The target is a transcriptional repressor from Crocinitomicaceae, possibly just one domain of it.

Target sequence: MENLLTKKNIRVTDFRTSVLEIFLKYKNAISITVIEENLEKYDRITLYRTIKTFLKKGLIHEINVAGESTKLALCGQECMPDNHQHNHLHFHCNQCLNVYCLPIPDPHKVELKNFKIDEYEIIASGTCNNCLNQTNLSS

Starting antibody Fv, numbered sequentially along each chain: VH: EVKLEESGGGLVQPGGSMKLSCVASGFTSEFYGYNWVRQSPEKGLEWVAEIDIFGDGSVTYYAESVKGRFTISSDKSKRSVYLQMNNLRAEDTGIYFCSLGIERTEYWGQGTLVTVSS VL: QAVVTQESALTTSPGETVTLTCRSSTGGGSTVDDANWVQEKPDHLFTGLIGGTSNRMPGVPARFSGSLIGDKAALTITGAQTDDEAIYFCALEIGDSTVFGGGTKLTVL

The two are predicted to dock like this:
């Protein structure tokens, strides 16, 4: 996973690697607060610069959820630096409120007469796998 | 559509002060930056100052030529950024542009002319 | 103090591919990994094209692309149009500062 930074033309530092490892730890989109909770010693300005660098280089992207703080998720292979069209799904769990960035295996083509589509955003909501498992378990 | 509108330029004497404003519309991001960039015939394009917005926080940066004299600030509720310019010099003359984005040169305004002359 | 160097002028023809380059006086390595390209048209109409060396900004035509060539950042226009006649600035991140090049005047004849 050390290659993710170099594939996105991001100079490797110990701190950038630590932040990337936090993104890899979670399967869901995370807020900057979650990132801060996973760091022991950090300078807050350095963290925010790191997040901005990751956004600028296309390593991560923002997911805005109404009424909640912005979440951040790793980009998949389809989030290439020179292609701003995002052909993936953001799944919003209604139970845990986690957001997942999932690939679209066979995206449907939408054509509009006399309009040019530059990008799609597909949003789904429901119950994620973790919450389905929790619902099946008595505790 | 993102649009930027600068205002507040004009004529000022050396040693004077001036405040520039930039209002943004159509942009929605928790992680954006504003820049002030100036253009003059003698120096071409010159970056002046940056404010990066990170959720509820911010950080500022200044070109060495303006450090201590200029202050960049923001008002999130008005979607505005400001440049307070103090102790102005003739070499501060130029057209001042506001630019915005995750890539801080992504969107540009029309510019506002600042002339420092006695 | 770093200087960002660009070609002063280039001439191309409609339909041709043209490449503009950008490098810093301190060497091309890490400074060209975060290059921005900006287009200026009369009168002082600036449009962002490329960020992060290769990241095309929203609404920018696909004929514009950014890359690295050796120690230089490059802006390539594939299939130049007469409307691409403009001044193109490169900006590099050097320390906490942004440094603009002198700009390349592109003529499309």
């Amino acid at each position: 996973m050390e290659n993710l930074l170099t594939k996105k033309n991001i100079r490797v530092t110990d701190f950038r690697t630590s932040v990337l490892e936090i993104f890899l730890k979670y399967k869901n989109a995370i807020s900057i607060t979650v990132i801060e909770e996973n760091l022991e010693k950090y300078d807050r300005i350095t963290l925010y610069r790191t997040i901005k660098t990751f956004l600028k280089k296309g390593l991560i992207h923002e997911i805005n959820v109404a009424g909640e703080s912005t979440k951040l998720a790793l980009c998949g292979q389809e989030c290439m630096p020179d292609n701003h069209q995002h052909n993936h799904l953001h799944f919003h769990c209604n139970q845990c409120l986690n957001v997942y960035c999932l690939p679209i295996p066979d995206p449907h083509k939408v054509e509009l007469k006399n309009f040019k589509i530059d990008e799609y955003e597909i949003i789904a909501s429901g119950t994620c796998n973790n919450c389905l498992n929790q619902t099946n378990l008595s505790s | 559509e993102v649009k930027l509108e600068e205002s507040g330029g004009g004529l000022v004497q050396p040693g004077g002060s001036m405040k520039l404003s930039c209002v943004a519309s159509g942009f929605t991001s928790e992680f954006y930056g504003y820049n002030w960039v100036r253009q003059s015939p003698e120096k071409g394009l010159e970056w002046v100052a940056e404010i990066d917005i990170f959720g509820d926080g911010s950080v500022t940066y200044y070109a060495e030529s303006v450090k201590g004299r200029f202050t960049i600030s923001s008002d999130k509720s008005k979607r505005s950024v400001y440049l307070q310019m103090n102790n102005l010099r003739a070499e501060d003359t130029g057209i001042y542009f506001c630019s915005l984005g995750i890539e801080r040169t992504e969107y540009w305004g029309q510019g506002t002319l600042v002339t420092v002359s006695s | 103090q770093a200087v960002v160097t660009q070609e002063s002028a280039l001439t191309t023809s409609p339909g041709e591919t043209v490449t503009l380059t950008c490098r810093s006086s301190t060497g091309g390595g890490s400074t060209v990994d975060d290059a921005n390209w900006v287009q200026e048209k009369p009168d002082h109409l600036f449009t962002g094209l490329i960020g992060g060396t290769s990241n095309r900004m929203p609404g920018v035509p696909a004929r514009f692309s950014g890359s690295l060539i050796g120690d230089k950042a490059a802006l390539t226009i594939t299939g130049a149009q007469t409307d691409d006649e403009a001044i193109y600035f490169c900006a590099l991140e050097i320390g906490d500062s942004t440094v603009f090049g002198g700009g390349t005047k592109l003529t499309v004849l």

All structures and binding effects here are predictions from evaluating modelled interfaces, not measurements.

Problem: VL Asn55 hydrogen-bonds to the backbone of target Lys56. What does isoleucine in its place do?

Solution: The candidate ranks better and becomes the running best. VL Ile55 rests against target Lys57 and Pro81. A nonpolar side chain probably suits the lysine's carbon chain and the proline ring well enough to offset the lost bond.

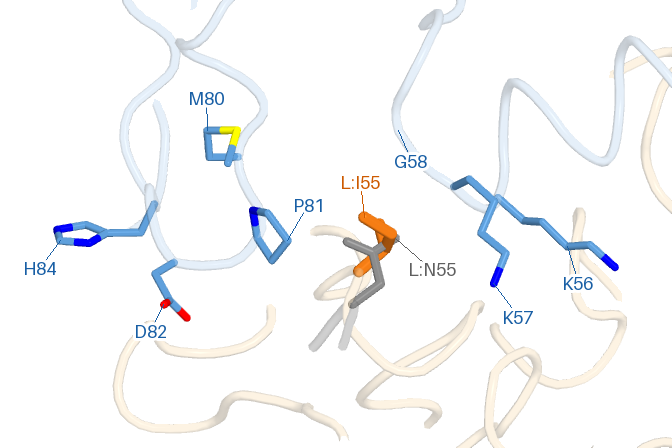
Isoleucine in place of VL Asn55 near target Lys56, Lys57 and Pro81, with old side chains gray, new ones orange and target residues blue. Dashes in these pictures mark polar contacts in a single prediction; the text counts only contacts that most of the models share.

Problem: VH Gly55 grazes target Arg44 and Tyr48, while VH Arg104 and VL Ser30 make no stable contact. What if they become proline, alanine and glutamate, respectively?

Solution: The ranking is essentially unchanged, so the running best stays. The binder shifts, but VH Pro55 only brushes target Ile32 and the other two remain unengaged. Gains and losses elsewhere may cancel.

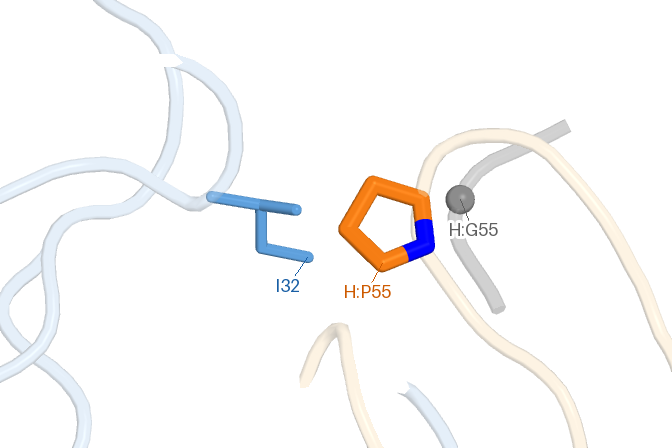
Proline in place of VH Gly55 near target Ile32, with the old binder overlaid.

Problem: VH Glu103 in CDR-H3 lies against target Lys56, and VL Thr31 in CDR-L1 has no lasting contact. How does a candidate with glycine at the first and proline at the second fare?

Solution: It is expected to be a stronger binder, and both substitutions carry forward. VL Pro31 meets target Arg11, while VH Gly103 skims target Leu55 and Lys56. The binder resettles, and the VH Glu30 backbone bonds to target Glu62. Either substitution could be responsible.

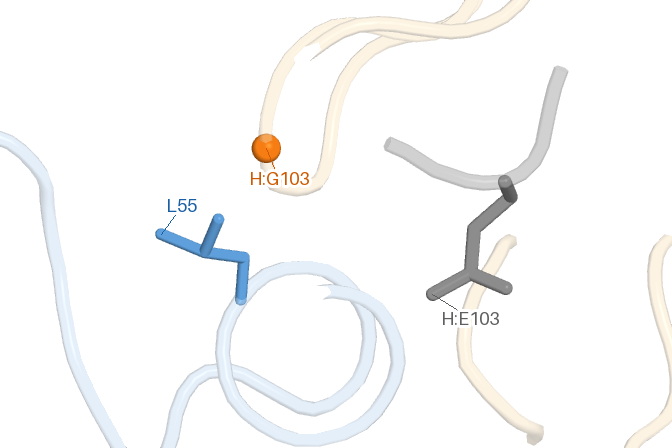
Glycine in place of VH Glu103 near target Leu55, with the old binder overlaid.

Problem: Besides that backbone bond, VH Glu30 touches target Thr70. What follows from lysine in its place, plus serine in place of the unengaged VL Gly95?

Solution: This pair ranks worse and is dropped. VH Lys30 keeps both contacts and adds target Asn64, and VL Ser95 stays unengaged, so the contacts do not explain the result. Added positive charge may be unwelcome on a surface so rich in lysine and arginine.

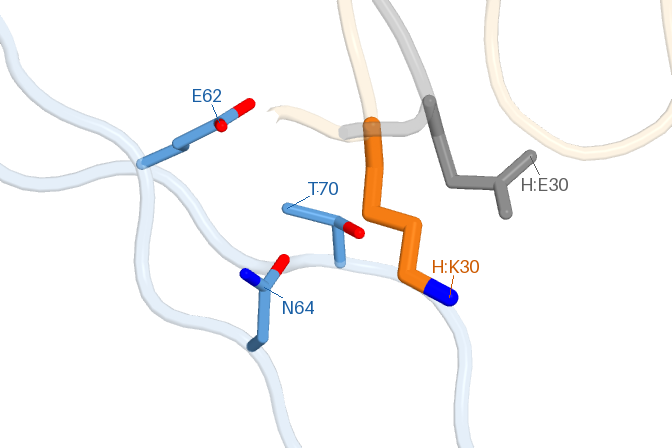
Lysine in place of VH Glu30 beside target Glu62, Asn64 and Thr70.

Problem: VL Pro31 leans on target Arg11, and VL Val32 has no steady partner. What about threonine in place of Pro31 and alanine in place of Val32?

Solution: A weaker binder is expected, and neither is kept. VL Thr31 loses target Arg11, which VL Ala32 hardly reaches, and VL Asn36 loses its bond to target Lys56. Proline's rigidity may help shape this loop.

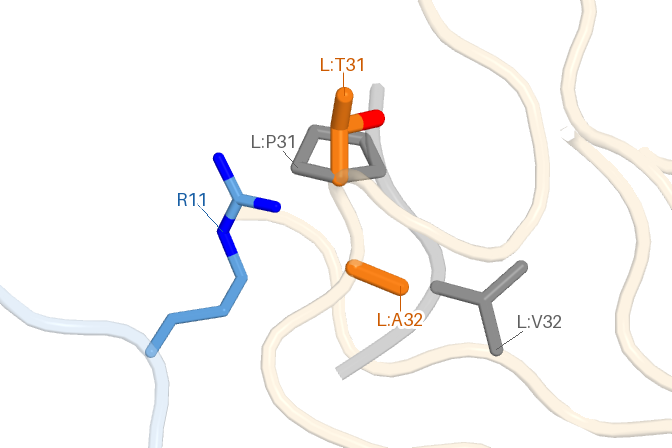
Threonine and alanine in place of VL Pro31 and Val32 near target Arg11.

Problem: VH Phe31 in CDR-H1 nestles among target Ile32, Leu55, Glu62, Thr70 and Leu72, and VL Ile55 rests on target Lys57. What happens with isoleucine in place of Phe31 and tyrosine in place of Ile55?

Solution: The candidate ranks far worse and is set aside. The binder moves, VH Ile31 holds none of those contacts, and VL Tyr55 lies on target Pro81. Losing the largely hydrophobic cluster is the likely cost, though two things changed.

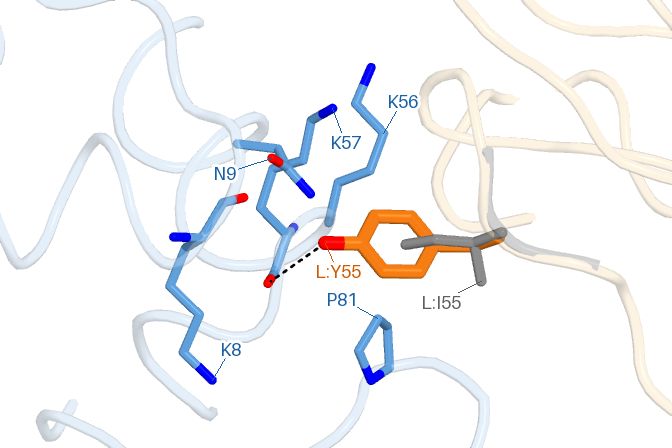
Tyrosine in place of VL Ile55 near target Lys57 and Pro81, with the old binder overlaid.

Problem: What does isoleucine in place of VH Phe31, which sits in that same cluster, do alone?

Solution: It too ranks far worse, so phenylalanine stays. VH Ile31 again finds no stable contact, and VH Glu30 loses target Glu62 and Thr70 as the binder shifts. Hydrophobicity alone is apparently insufficient: the site seems to need the ring's reach and flat face.

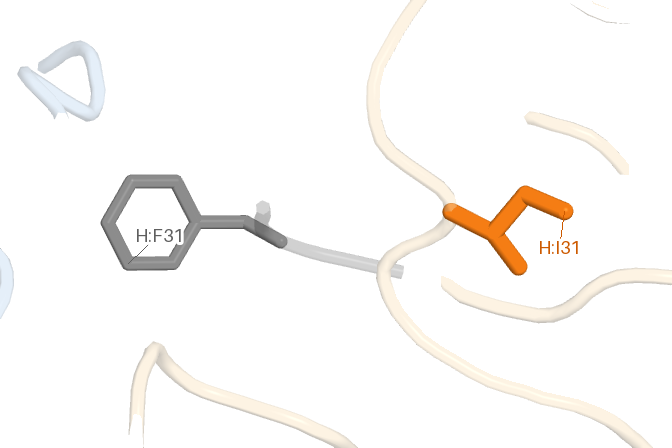
Isoleucine in place of VH Phe31, with the old binder overlaid and no target residue close enough to draw.

Problem: In the running best, VH Arg104 touches target Lys56, Gly58, Met80 and Asn83. VL Asp33 pairs with target Arg11 and bonds through the backbone to target Lys57, and VL Asp34 forms salt bridges with target Lys56 and Lys57. What if these three become methionine, glutamate and tryptophan, respectively?

Solution: A much weaker binder is predicted, and all three are discarded. No reliable binding arrangement emerges, so new contacts cannot be read. Putting a bulky neutral ring where an acid met two lysines is one plausible cause.

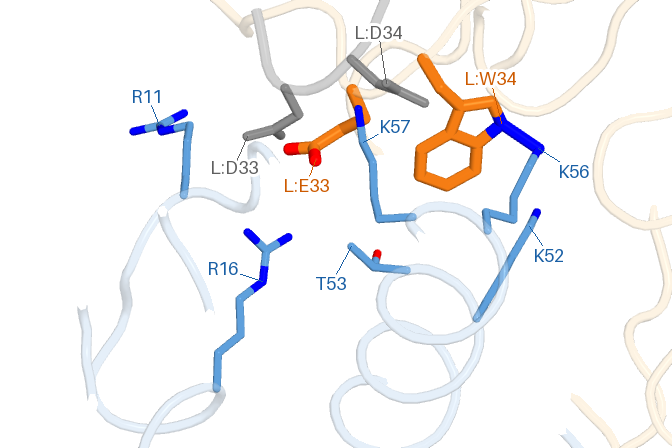
Glutamate and tryptophan in place of VL Asp33 and Asp34 near target Arg11, Arg16, Lys56 and Lys57.

Problem: VH Ser29 hydrogen-bonds to target Glu62, VH Arg104 lies along the target Gly58 and Met80 patch, and VL Gly52 grazes target Lys56 and Lys57. How do aspartate, tyrosine and glutamate fare in their respective places?

Solution: Together they rank far worse and go no further. VH Asp29 brings negative charge close to target Glu62, and VH Tyr104 loses the patch. VL Glu52 pairs with both lysines, but VL Asn36 and Thr53 lose their bonds to them. Repulsion and lost contacts probably outweigh the new salt bridges.

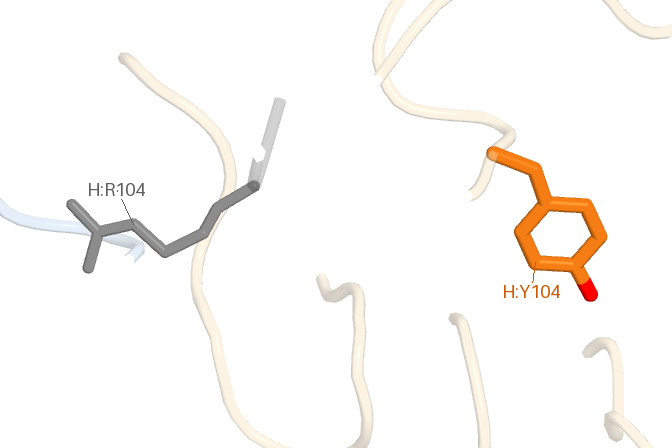
Tyrosine in place of VH Arg104, with the old binder overlaid and no target residue close enough to draw.

Problem: VH Gly57 and VH Thr105 lack steady contacts, and VL Asp33 engages target Arg11 and Lys57. What comes of valine, aspartate and glutamate in their respective places?

Solution: This candidate ranks better and is the new running best. VH Val57 settles on target Tyr48, while VH Asp105 stays unengaged. VL Glu33 keeps the old contacts and adds a salt bridge to target Arg16, probably through its longer reach. The credit cannot be divided, but glutamate here is evidently tolerated without the earlier methionine and tryptophan.

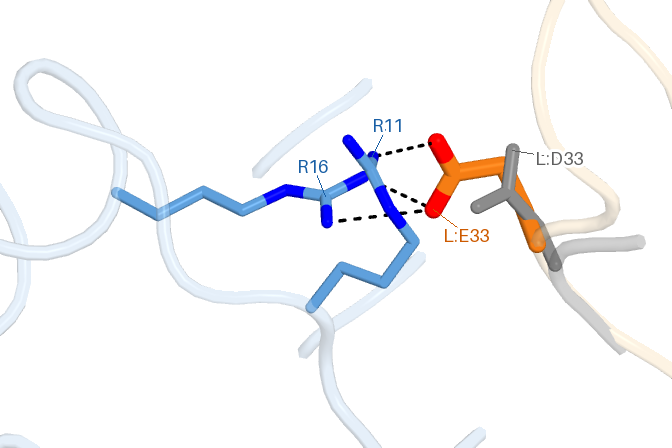
Glutamate in place of VL Asp33 beside target Arg11 and Arg16.

Problem: VH Ser29 now only brushes target Glu62 and Asn64. VL Asp34 pairs with target Lys56 and Lys57, and VL Glu93 with target Lys56. What about threonine in place of Ser29, glutamate in place of Asp34 and alanine in place of Glu93?

Solution: The expected binding is weaker, leaving the running best intact. VH Thr29 touches target Glu62, but VL Glu34 pairs only with target Lys56, and VL Ala93 has no partner. Poorer charge matching around the lysines is the likely reason.

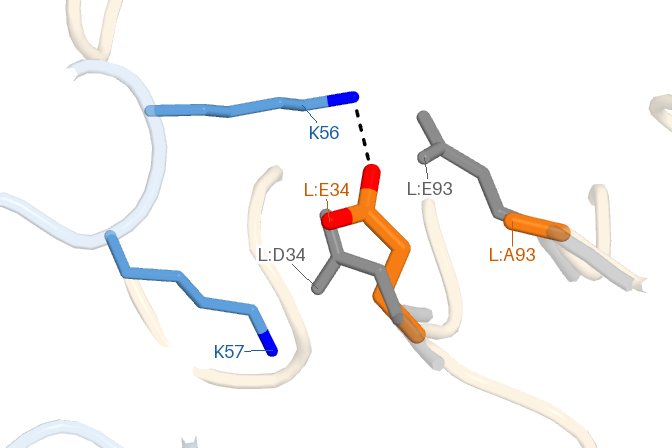
Glutamate and alanine in place of VL Asp34 and Glu93 near target Lys56 and Lys57.

Problem: In CDR-H2, VH Phe54 covers target Tyr48, Ile51 and Lys52, and VH Val59 touches target Ile45. What if they become proline and leucine, with tyrosine in place of the lightly engaged VH Ser29?

Solution: The set ranks worse and is not kept. VH Leu59 retains target Ile45 and VH Tyr29 meets target Glu62, but VH Pro54 loses its hold. Proline is probably too small to cover this stretch of helix.

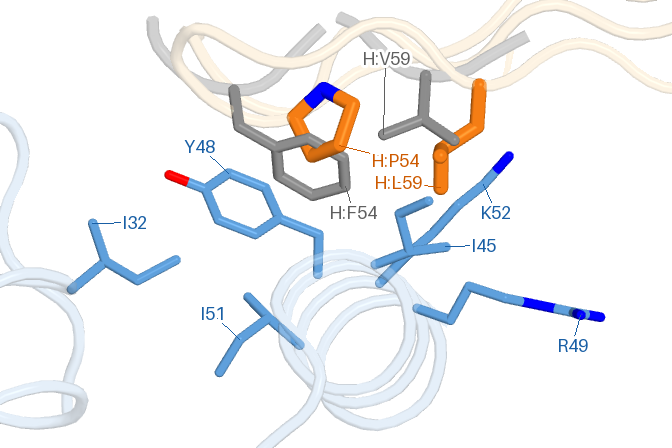
Proline and leucine in place of VH Phe54 and Val59 near target Ile45, Tyr48, Ile51 and Lys52.

Problem: VL Glu33 bridges target Arg11 and Arg16, while VL Thr53 touches target Asn9 and bonds to target Lys57. How does tryptophan in place of each fare?

Solution: The candidate is expected to be a weaker binder and is dropped. VL Trp33 merely grazes target Arg16, VL Trp53 scarcely meets target Lys57, and VL Asp34 loses that lysine too. Bulk seems a poor replacement for matched polar groups here.

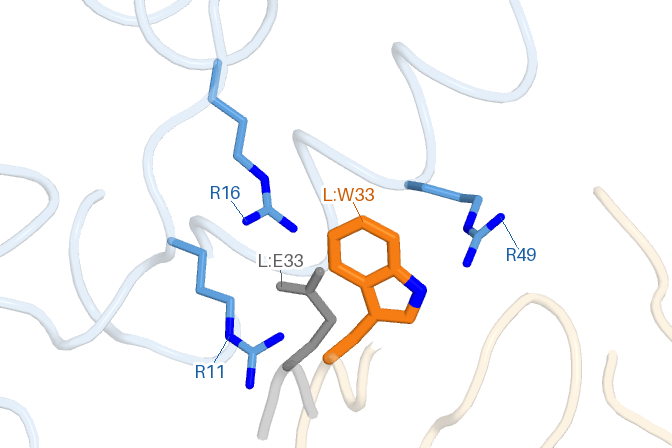
Tryptophan in place of VL Glu33 near target Arg11, Arg16 and Arg49.

Problem: VH Phe54 lies on the target's Tyr48 helix, and VL Asp34 holds target Lys56 and Lys57. What follows from threonine in place of Phe54 and histidine in place of Asp34?

Solution: It ranks far worse, and both are rejected. The binder repositions, with VH Thr54 at target Arg11, Thr53 and Lys57, and VL His34 bonded to target Glu62. Such different partners suggest that removing both the ring and the charge undoes the original fit.

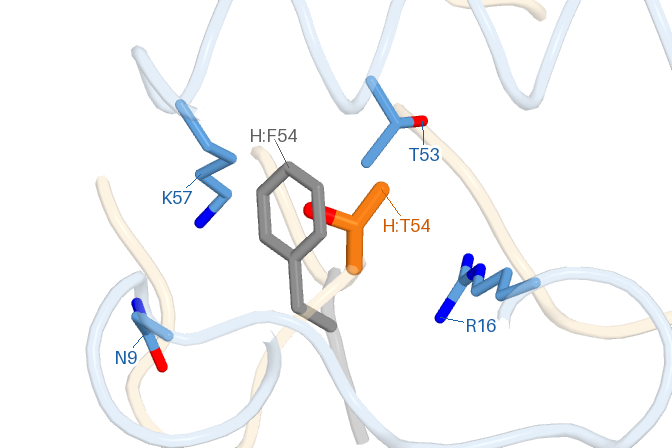
Threonine in place of VH Phe54 near target Thr53 and Lys57, with the old binder overlaid.

Problem: VH Glu30 engages target Glu62 and Thr70, VH Asp52 forms a salt bridge with target Lys52, and VH Gly103 skims target Leu55 and Lys56. What do proline, alanine and leucine do in their respective places?

Solution: Predicted binding is much weaker, so none carries forward. VH Pro30 touches target Glu62, Asn64 and Thr70 but loses the backbone bond, perhaps because proline has no amide hydrogen. VH Ala52 gives up the salt bridge. VH Leu103 gains target Leu55, apparently too little to compensate.

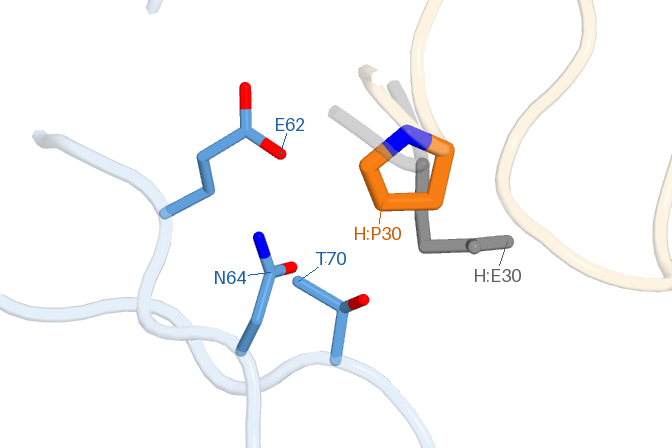
Proline in place of VH Glu30 beside target Glu62, Asn64 and Thr70.

Problem: VL Pro31 rests on target Arg11, VL Gly52 grazes target Asn9, Lys56 and Lys57, and VL Gly95 brushes target Arg49. What if they become threonine, serine and isoleucine, respectively?

Solution: The candidate ranks worse, and the running best stands. VL Thr31 and Ile95 hardly reach target Arg11. VL Ser52 bonds to the target Lys56 backbone, but VL Asn36 loses its bond to that residue. As with glutamate, a side chain at VL position 52 may disturb its neighbours, though losing the proline could also explain this.

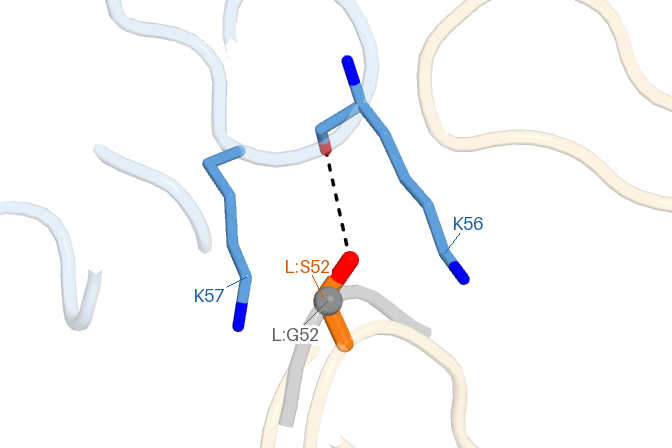
Serine in place of VL Gly52 beside target Lys56 and Lys57.

The best design overall carries VH Val57, Gly103 and Asp105 with VL Pro31, Glu33 and Ile55. It ranks far better than the start, and its predicted interface is moderately confident.

Final sequence: VH: EVKLEESGGGLVQPGGSMKLSCVASGFTSEFYGYNWVRQSPEKGLEWVAEIDIFGDVSVTYYAESVKGRFTISSDKSKRSVYLQMNNLRAEDTGIYFCSLGIGRDEYWGQGTLVTVSS VL: QAVVTQESALTTSPGETVTLTCRSSTGGGSPVEDANWVQEKPDHLFTGLIGGTSIRMPGVPARFSGSLIGDKAALTITGAQTDDEAIYFCALEIGDSTVFGGGTKLTVL

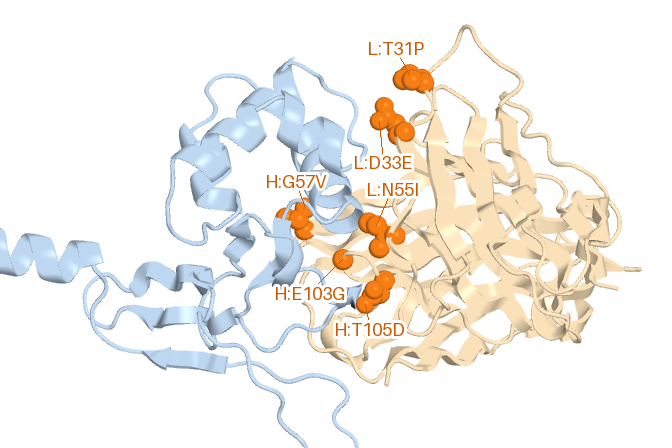
The final complex, with the target pale blue, the binder pale orange and side chains that differ from the start as orange spheres.

The predictions favor aromatic anchors supported by well-placed acids. VH Phe31, the best-supported anchor, fills the site around target Ile32, Ile51, Leu55 and Leu72, while VH Phe54 covers target Tyr48, Ile51 and Lys52. Compact nonpolar side chains suit the edges: VH Val57 on target Tyr48, VH Val59 on target Ile45, VL Pro31 on target Arg11 and VL Ile55 on target Lys57. Acids meet the target's positive charges: VL Glu33 at Arg11 and Arg16, VL Asp34 at Lys56 and Lys57, VL Glu93 at Lys56, VL Asp96 at Arg49, and VH Glu50 and Asp52 at Lys52.

The predictions argue most clearly against trading VH Phe31 for isoleucine. On the less direct evidence of combined substitutions, they also disfavor shrinking VH Phe54, removing the paired acids, replacing VH Glu30 or Arg104, crowding VL position 52, and placing an acidic side chain against target Glu62.